Student: The target is a PRC-barrel domain-containing protein from Nitrospinota, and the site spans helices, loops and a little strand.

Target sequence: MTSLKHVTENVFNLRKTDRIIGFYLYDKFGQSIARIDAILVDSQTYQSFYLVINLGGFLKVSGKAVVLPIEVCEVQDLGKVKTEWRKESMLDAPSPVDVLSITTMEEELIRDYYGLSVQRKDISKGQKI

Starting minibinder, 65 residues: PDNQTGPLTPAKRRLLPNAKVSLAEPKRERAERRRTGRATPDLDARYTPAIRNTAKWIAWAEARA

Predicted structure:
């Protein structure tokens, strides 16, 4: 399984629609949750799988890093990303110790929490074999 | 949506060994860092929610096993 890469800038390797770093995440009630700090991509293809936000951070202490699957989000107009999941539910989600080094087991628990299949699905349809 | 109100499905049951590893590894790593003087508040803040949330999932699953 190809590793995830932590990406903090909207680089050309990303699909145009995946260049969401710096957008703001909102819940289904229209409340702002956080700015998107990074995304996690397949290290070889740069296919985007997760966004990363920081919840509860202060000037002296980093908050909790939350890994939210892009599959449960919808990119909207004007730099907004919407999700049906609430901030409180995200705080209860399984989270990795280090977003730079997420294990397969951590990823499977995160995906299960959000109701997804435990394996990432590679979008390789239409590629010549 | 709330994914911890239903039954323990076979798919979720198969995750229990992985969840136990994902609990044990960060607990061991945090203890090692504390023992060797390499713990910091920022590192502990990362370990604590990972351990807590994984332990919560395991408790939920084991109650239904």
């Amino acid at each position: 399984m190809t590793s995830l890469k932590h990406v903090t800038e909207n680089v050309f390797n990303l699909r145009k629609t995946d260049r969401i770093i710096g957008f703001y995440l909102y819940d289904k009630f229209g409340q702002s949750i956080a700015r998107i700090d990074a995304i996690l991509v397949d290290s070889q293809t740069y296919q985007s799988f997760y966004l990363v936000i920081n919840l509860g951070g202060f000037l002296k202490v980093s908050g909790k890093a939350v890994v939210l699957p892009i599959e449960v989000c919808e990119v909207q107009d004007l730099g907004k990303v919407k999700t049906e999941w609430r901030k409180e539910s995200m705080l209860d989600a399984p989270s990795p110790v280090d977003v730079l080094s997420i294990t397969t087991m951590e990823e499977e628990l995160i995906r299960d929490y959000y109701g997804l299949s435990v394996q990432r699905k590679d979008i390789s349809k239409g590629q010549k074999i | 949506p709330d994914n911890q109100t239903g039954p323990l499905t076979p798919a979720k049951r198969r995750l229990l060994p992985n969840a136990k590893v994902s609990l044990a590894e960060p607990k061991r790593e945090r203890a090692e860092r504390r023992r060797t003087g390499r713990a910091t508040p920022d590192l502990d803040a990362r370990y604590t929610p990972a351990i807590r949330n994984t332990a919560k999932w395991i408790a939920w699953a084991e109650a239904r096993a």

Tutor: Every structure and effect on binding here is computed rather than measured. The binder's first helix lies along target Met105, Leu109 and Asp112, while its second faces target Lys64, Asp92, Val97 and Asp98. Each trial is compared with the reference, the best design so far.

Student: What does Y47R/N53S/K56A do?

Tutor: It is predicted to destabilize the complex. In the reference's second helix, Tyr47 rests on target Val97, Asn53 hydrogen-bonds to the target backbone at Leu91 and Ala93, and Lys56 pairs with target Asp92. The variant cannot be placed reliably, and no single swap can be blamed.

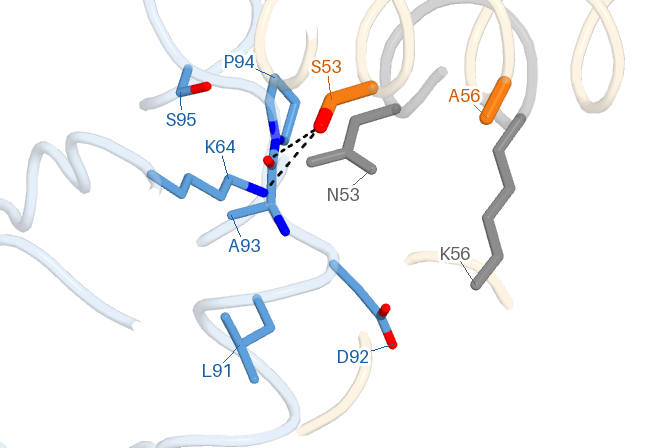
N53S/K56A near target Leu91, Asp92 and Ala93, with old side chains gray, new ones orange and target residues blue. The close-ups each come from a single predicted structure, whose polar contacts are dashed; a bond that most other predictions lack is treated as absent in the text.

Student: And N3M/S22R/P49E?

Tutor: Destabilization is predicted again. Binder Asn3 and Pro49 originally touch target Tyr113 and Lys64, and binder Ser22 grazes target Met105, Glu106 and Leu109. The new pose is too uncertain to show a cause.

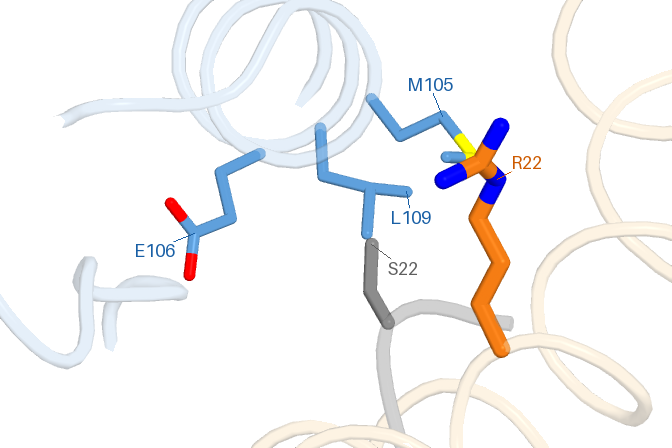
S22R overlaid on the reference pose, near target Met105, Glu106 and Leu109.

Student: What about R46S alone?

Tutor: This swap is predicted to destabilize the complex. Binder Arg46 lies against target Val97 and forms a salt bridge with Asp98. No dependable pose emerges, but serine presumably lacks the reach and charge to stand in.

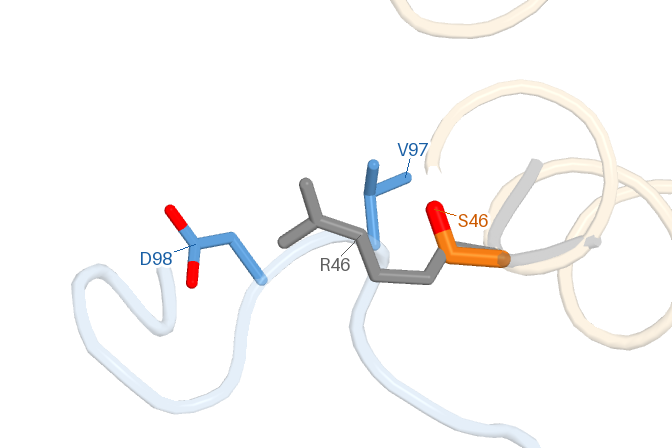
R46S overlaid on the reference pose, near target Val97 and Asp98.

Student: How does D2S/N18G/S22Y fare?

Tutor: It is predicted to stabilize the complex greatly, and becomes the reference. On the first helix, Tyr22 packs against target Met105 and Glu106 and hydrogen-bonds to Glu106, where serine hardly reached. Binder Gly18 gives up a hydrogen bond to target Glu108, and Ser2, in the opening loop, just brushes target Trp85. The tyrosine's ring and hydroxyl offer a plausible explanation, though no swap is isolated.

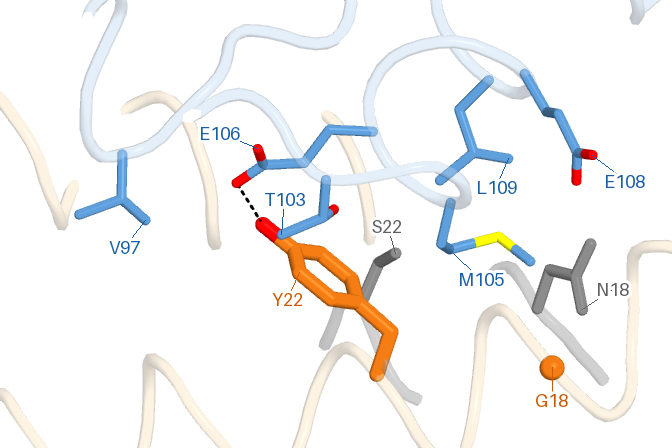
S22Y/N18G near target Met105, Glu106 and Glu108.

Student: What happens with K12Q?

Tutor: A large stabilization is predicted, and the swap is kept. Lys12, on the first helix, forms a salt bridge with target Asp112; Gln12 hydrogen-bonds to it instead and stays packed against it. Binder Ala11 also gains contact with target Val118. Perhaps a neutral amide costs less to shield from water than a charged amine.

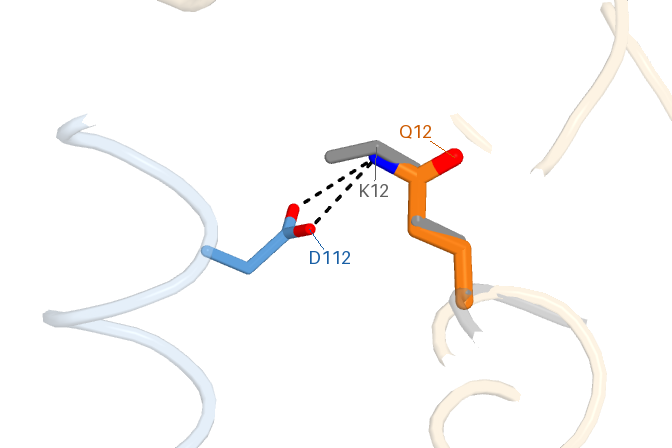
K12Q beside target Asp112.

Student: And R46N/A50W?

Tutor: The pair is predicted to destabilize the complex severely. In the reference, Arg46 engages target Asp98 and the Val97 backbone, while binder Ala50 sits against Val97. Asparagine may be too short and tryptophan too bulky, but there is no trustworthy pose to check.

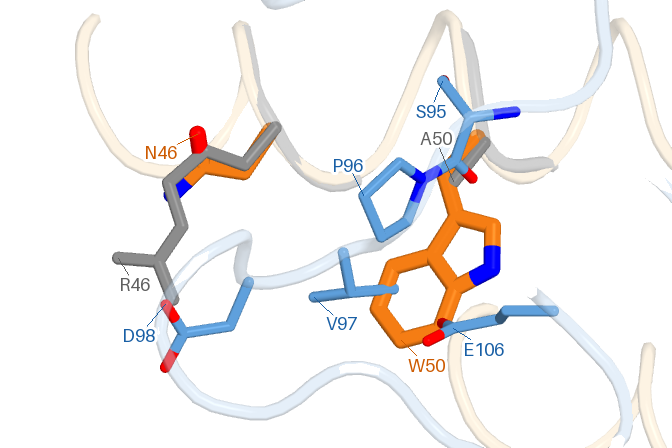
R46N/A50W overlaid on the reference pose, near target Pro96, Val97 and Asp98.

Student: What comes of P49N/N53G?

Tutor: It is predicted to stabilize the complex, and both swaps join the reference. Binder Asn49 keeps proline's contact with target Lys64. Gly53 loses asparagine's hydrogen bonds, but neighboring Arg52 now bonds to the target's Leu91 backbone and pairs with Asp92, despite approaching the positive Lys64. Glycine may be making room for that arginine.

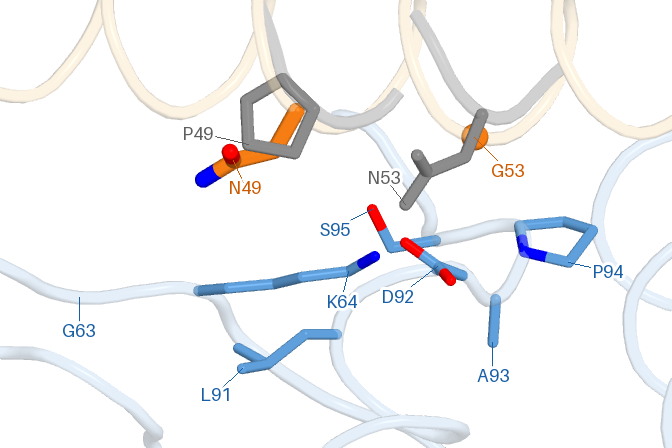
N53G/P49N near target Lys64, Leu91 and Asp92.

Student: How about A19G/D42L/K56E?

Tutor: Strong destabilization is predicted. Binder Gly19 loses alanine's packing against target Leu109, and binder Leu42 loses aspartate's hydrogen bond to target Ser62. Binder Glu56 puts a negative charge beside target Asp92, replacing a salt bridge. Repulsion probably contributes, although the effects cannot be separated.

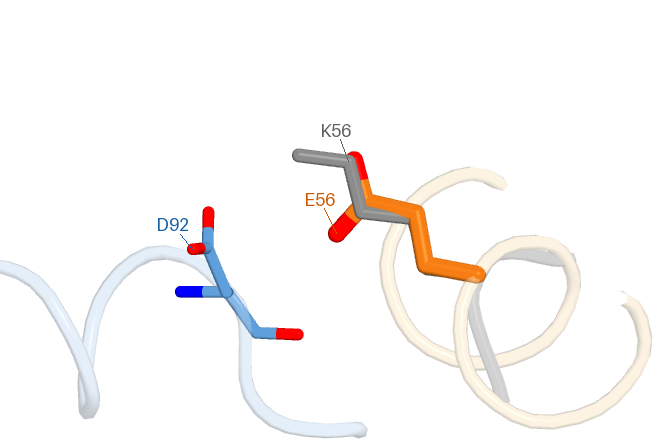
K56E beside target Asp92.

Student: And G53M?

Tutor: It is predicted to destabilize the complex sharply. Methionine packs against target Asp92, Ala93 and Pro94, which glycine only skims, but binder Arg52 loses its bonds to Leu91 and Asp92. The added bulk seems to displace a more useful neighbor.

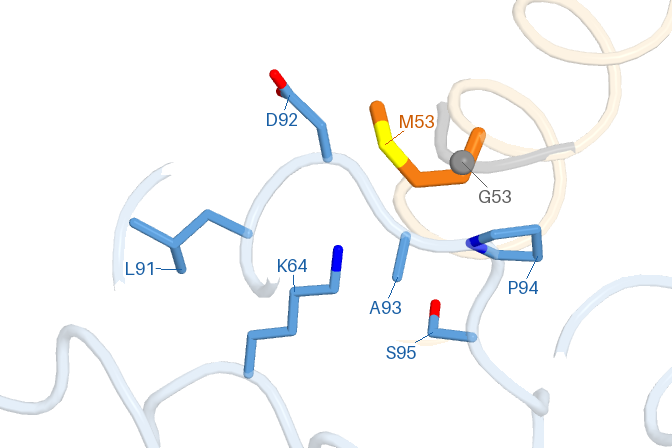
G53M near target Leu91, Asp92, Ala93 and Pro94.

Student: What does A50R do?

Tutor: The prediction is a destabilized complex. Arginine touches target Val97 as alanine does, but binder Tyr47 loses that contact, and binder Arg46 loses its bonds to Val97 and Asp98. Crowding is a likely reason.

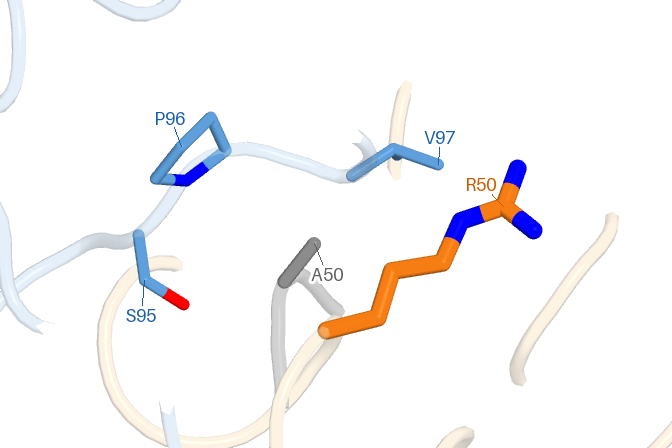
A50R near target Ser95, Pro96 and Val97.

Student: And the trial with P26L/Y47L/A65L?

Tutor: Predicted stability is about unchanged, so the reference stays. Binder position 26 still only grazes target Val97, and position 65 makes no lasting contact. Leu47 preserves tyrosine's packing against Val97, suggesting that a ring is optional. Binder Arg46 trades its salt bridge for packing against Val97.

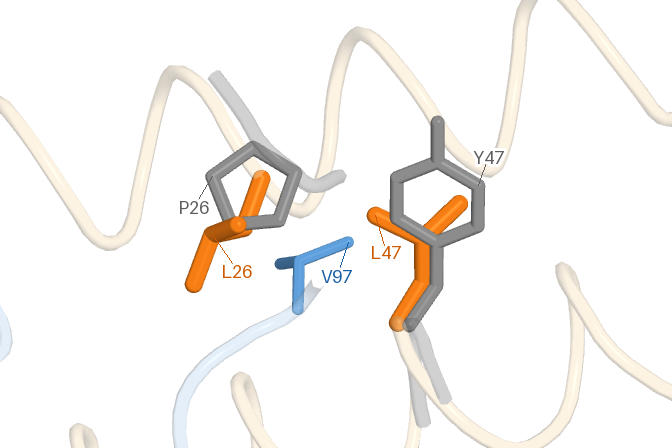
Y47L/P26L around target Val97.

Student: What about Q12K/Y47T?

Tutor: Together they are predicted to destabilize the complex. Binder Lys12 restores the salt bridge to target Asp112, an arrangement already less favored than glutamine's hydrogen bond. The short Thr47 scarcely reaches target Val97, and binder Arg46 loses its salt bridge, so both swaps may contribute.

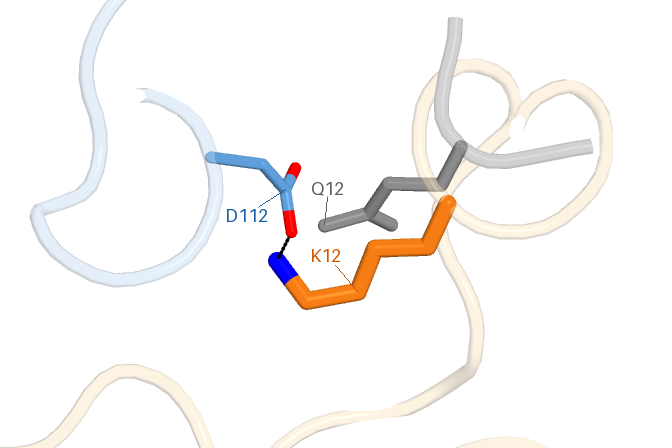
Q12K beside target Asp112.

Student: How does D42S compare?

Tutor: It is predicted to be roughly neutral and is not carried forward. Serine, on the second helix, loses aspartate's hydrogen bond to target Ser62, so that bond appears to matter little.

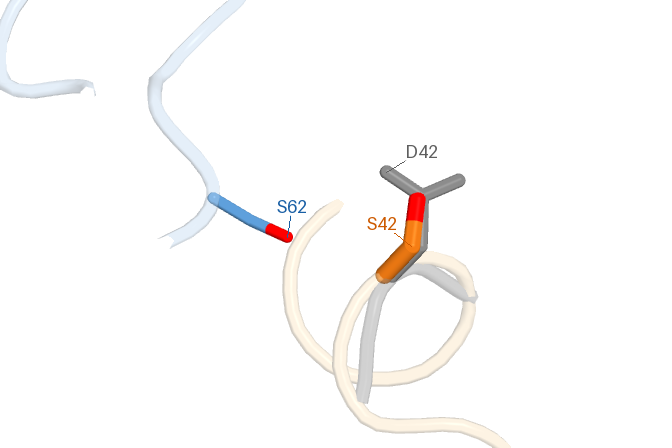
D42S beside target Ser62.

Student: And P1R/Q12N?

Tutor: This pair is predicted to destabilize the complex. At the binder's tip, Arg1 keeps proline's contact with target Tyr113 but not with Asp112. Binder Asn12, one carbon shorter than glutamine, still hydrogen-bonds to Asp112 but no longer packs against it. A looser fit there, from either swap, may be the cost.

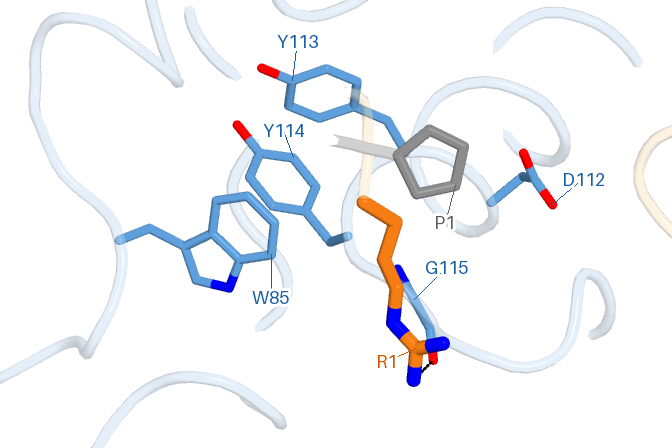
P1R near target Trp85, Asp112 and Tyr113.

Student: What happens with S2P/Y47L?

Tutor: Predicted stability hardly moves, and the reference stands. Binder Pro2 settles against target Trp85 and Tyr113, where serine only brushes Trp85. Leu47 again covers target Val97, while binder Arg46 again exchanges its salt bridge for packing.

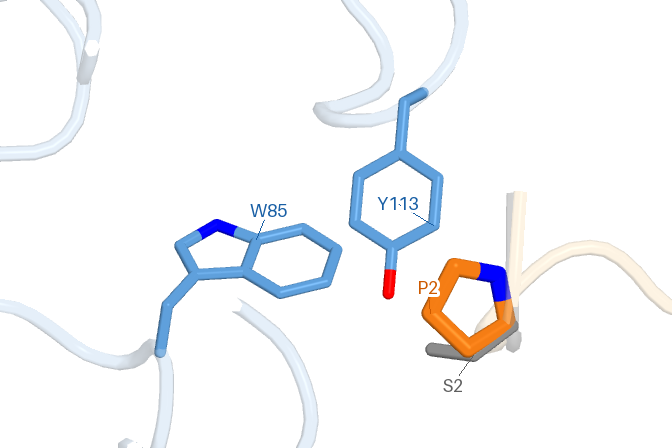
S2P near target Trp85 and Tyr113.

Student: And S2P by itself?

Tutor: No appreciable change is predicted, so it is left out. Proline meets the same two aromatic rings, and the contacts do not explain why this brings no gain.

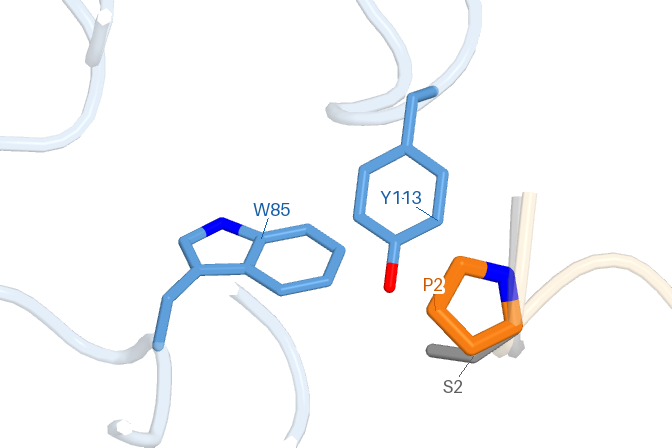
S2P beside target Trp85 and Tyr113.

Student: Which design ranks highest overall?

Tutor: The one carrying D2S/K12Q/N18G/S22Y/P49N/N53G, a set predicted to stabilize the complex greatly relative to the start.

Its sequence: PSNQTGPLTPAQRRLLPGAKVYLAEPKRERAERRRTGRATPDLDARYTNAIRGTAKWIAWAEARA

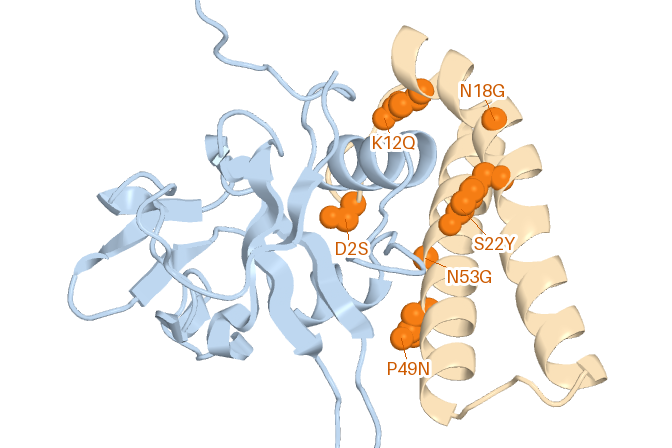
The whole final complex, target pale blue and binder pale orange, with side chains that differ from the start as orange spheres.

Student: So what does this target want from a binder?

Tutor: On the first helix, the predictions favor glutamine at 12, a neutral amide long enough to both pack against and hydrogen-bond to target Asp112. They also favor tyrosine at 22 against target Met105 and Glu106, though that evidence comes from a combined trial.

On the second helix, they favor arginine at 46 by target Val97 and Asp98, with a sizable hydrophobic side chain at 47 and a small one at 50. Glycine at 53 goes with positive Arg52 and Lys56 around target Asp92. Binder Trp57 also contacts target Pro94, Leu109 and Asp112, but is never varied.

The predictions argue against bulk at binder positions 50 and 53, shortening Arg46, and probably a negative charge at 56. Positions 2 and 42 look more tolerant, and an added contact is unlikely to help if it displaces a neighbor's bonds.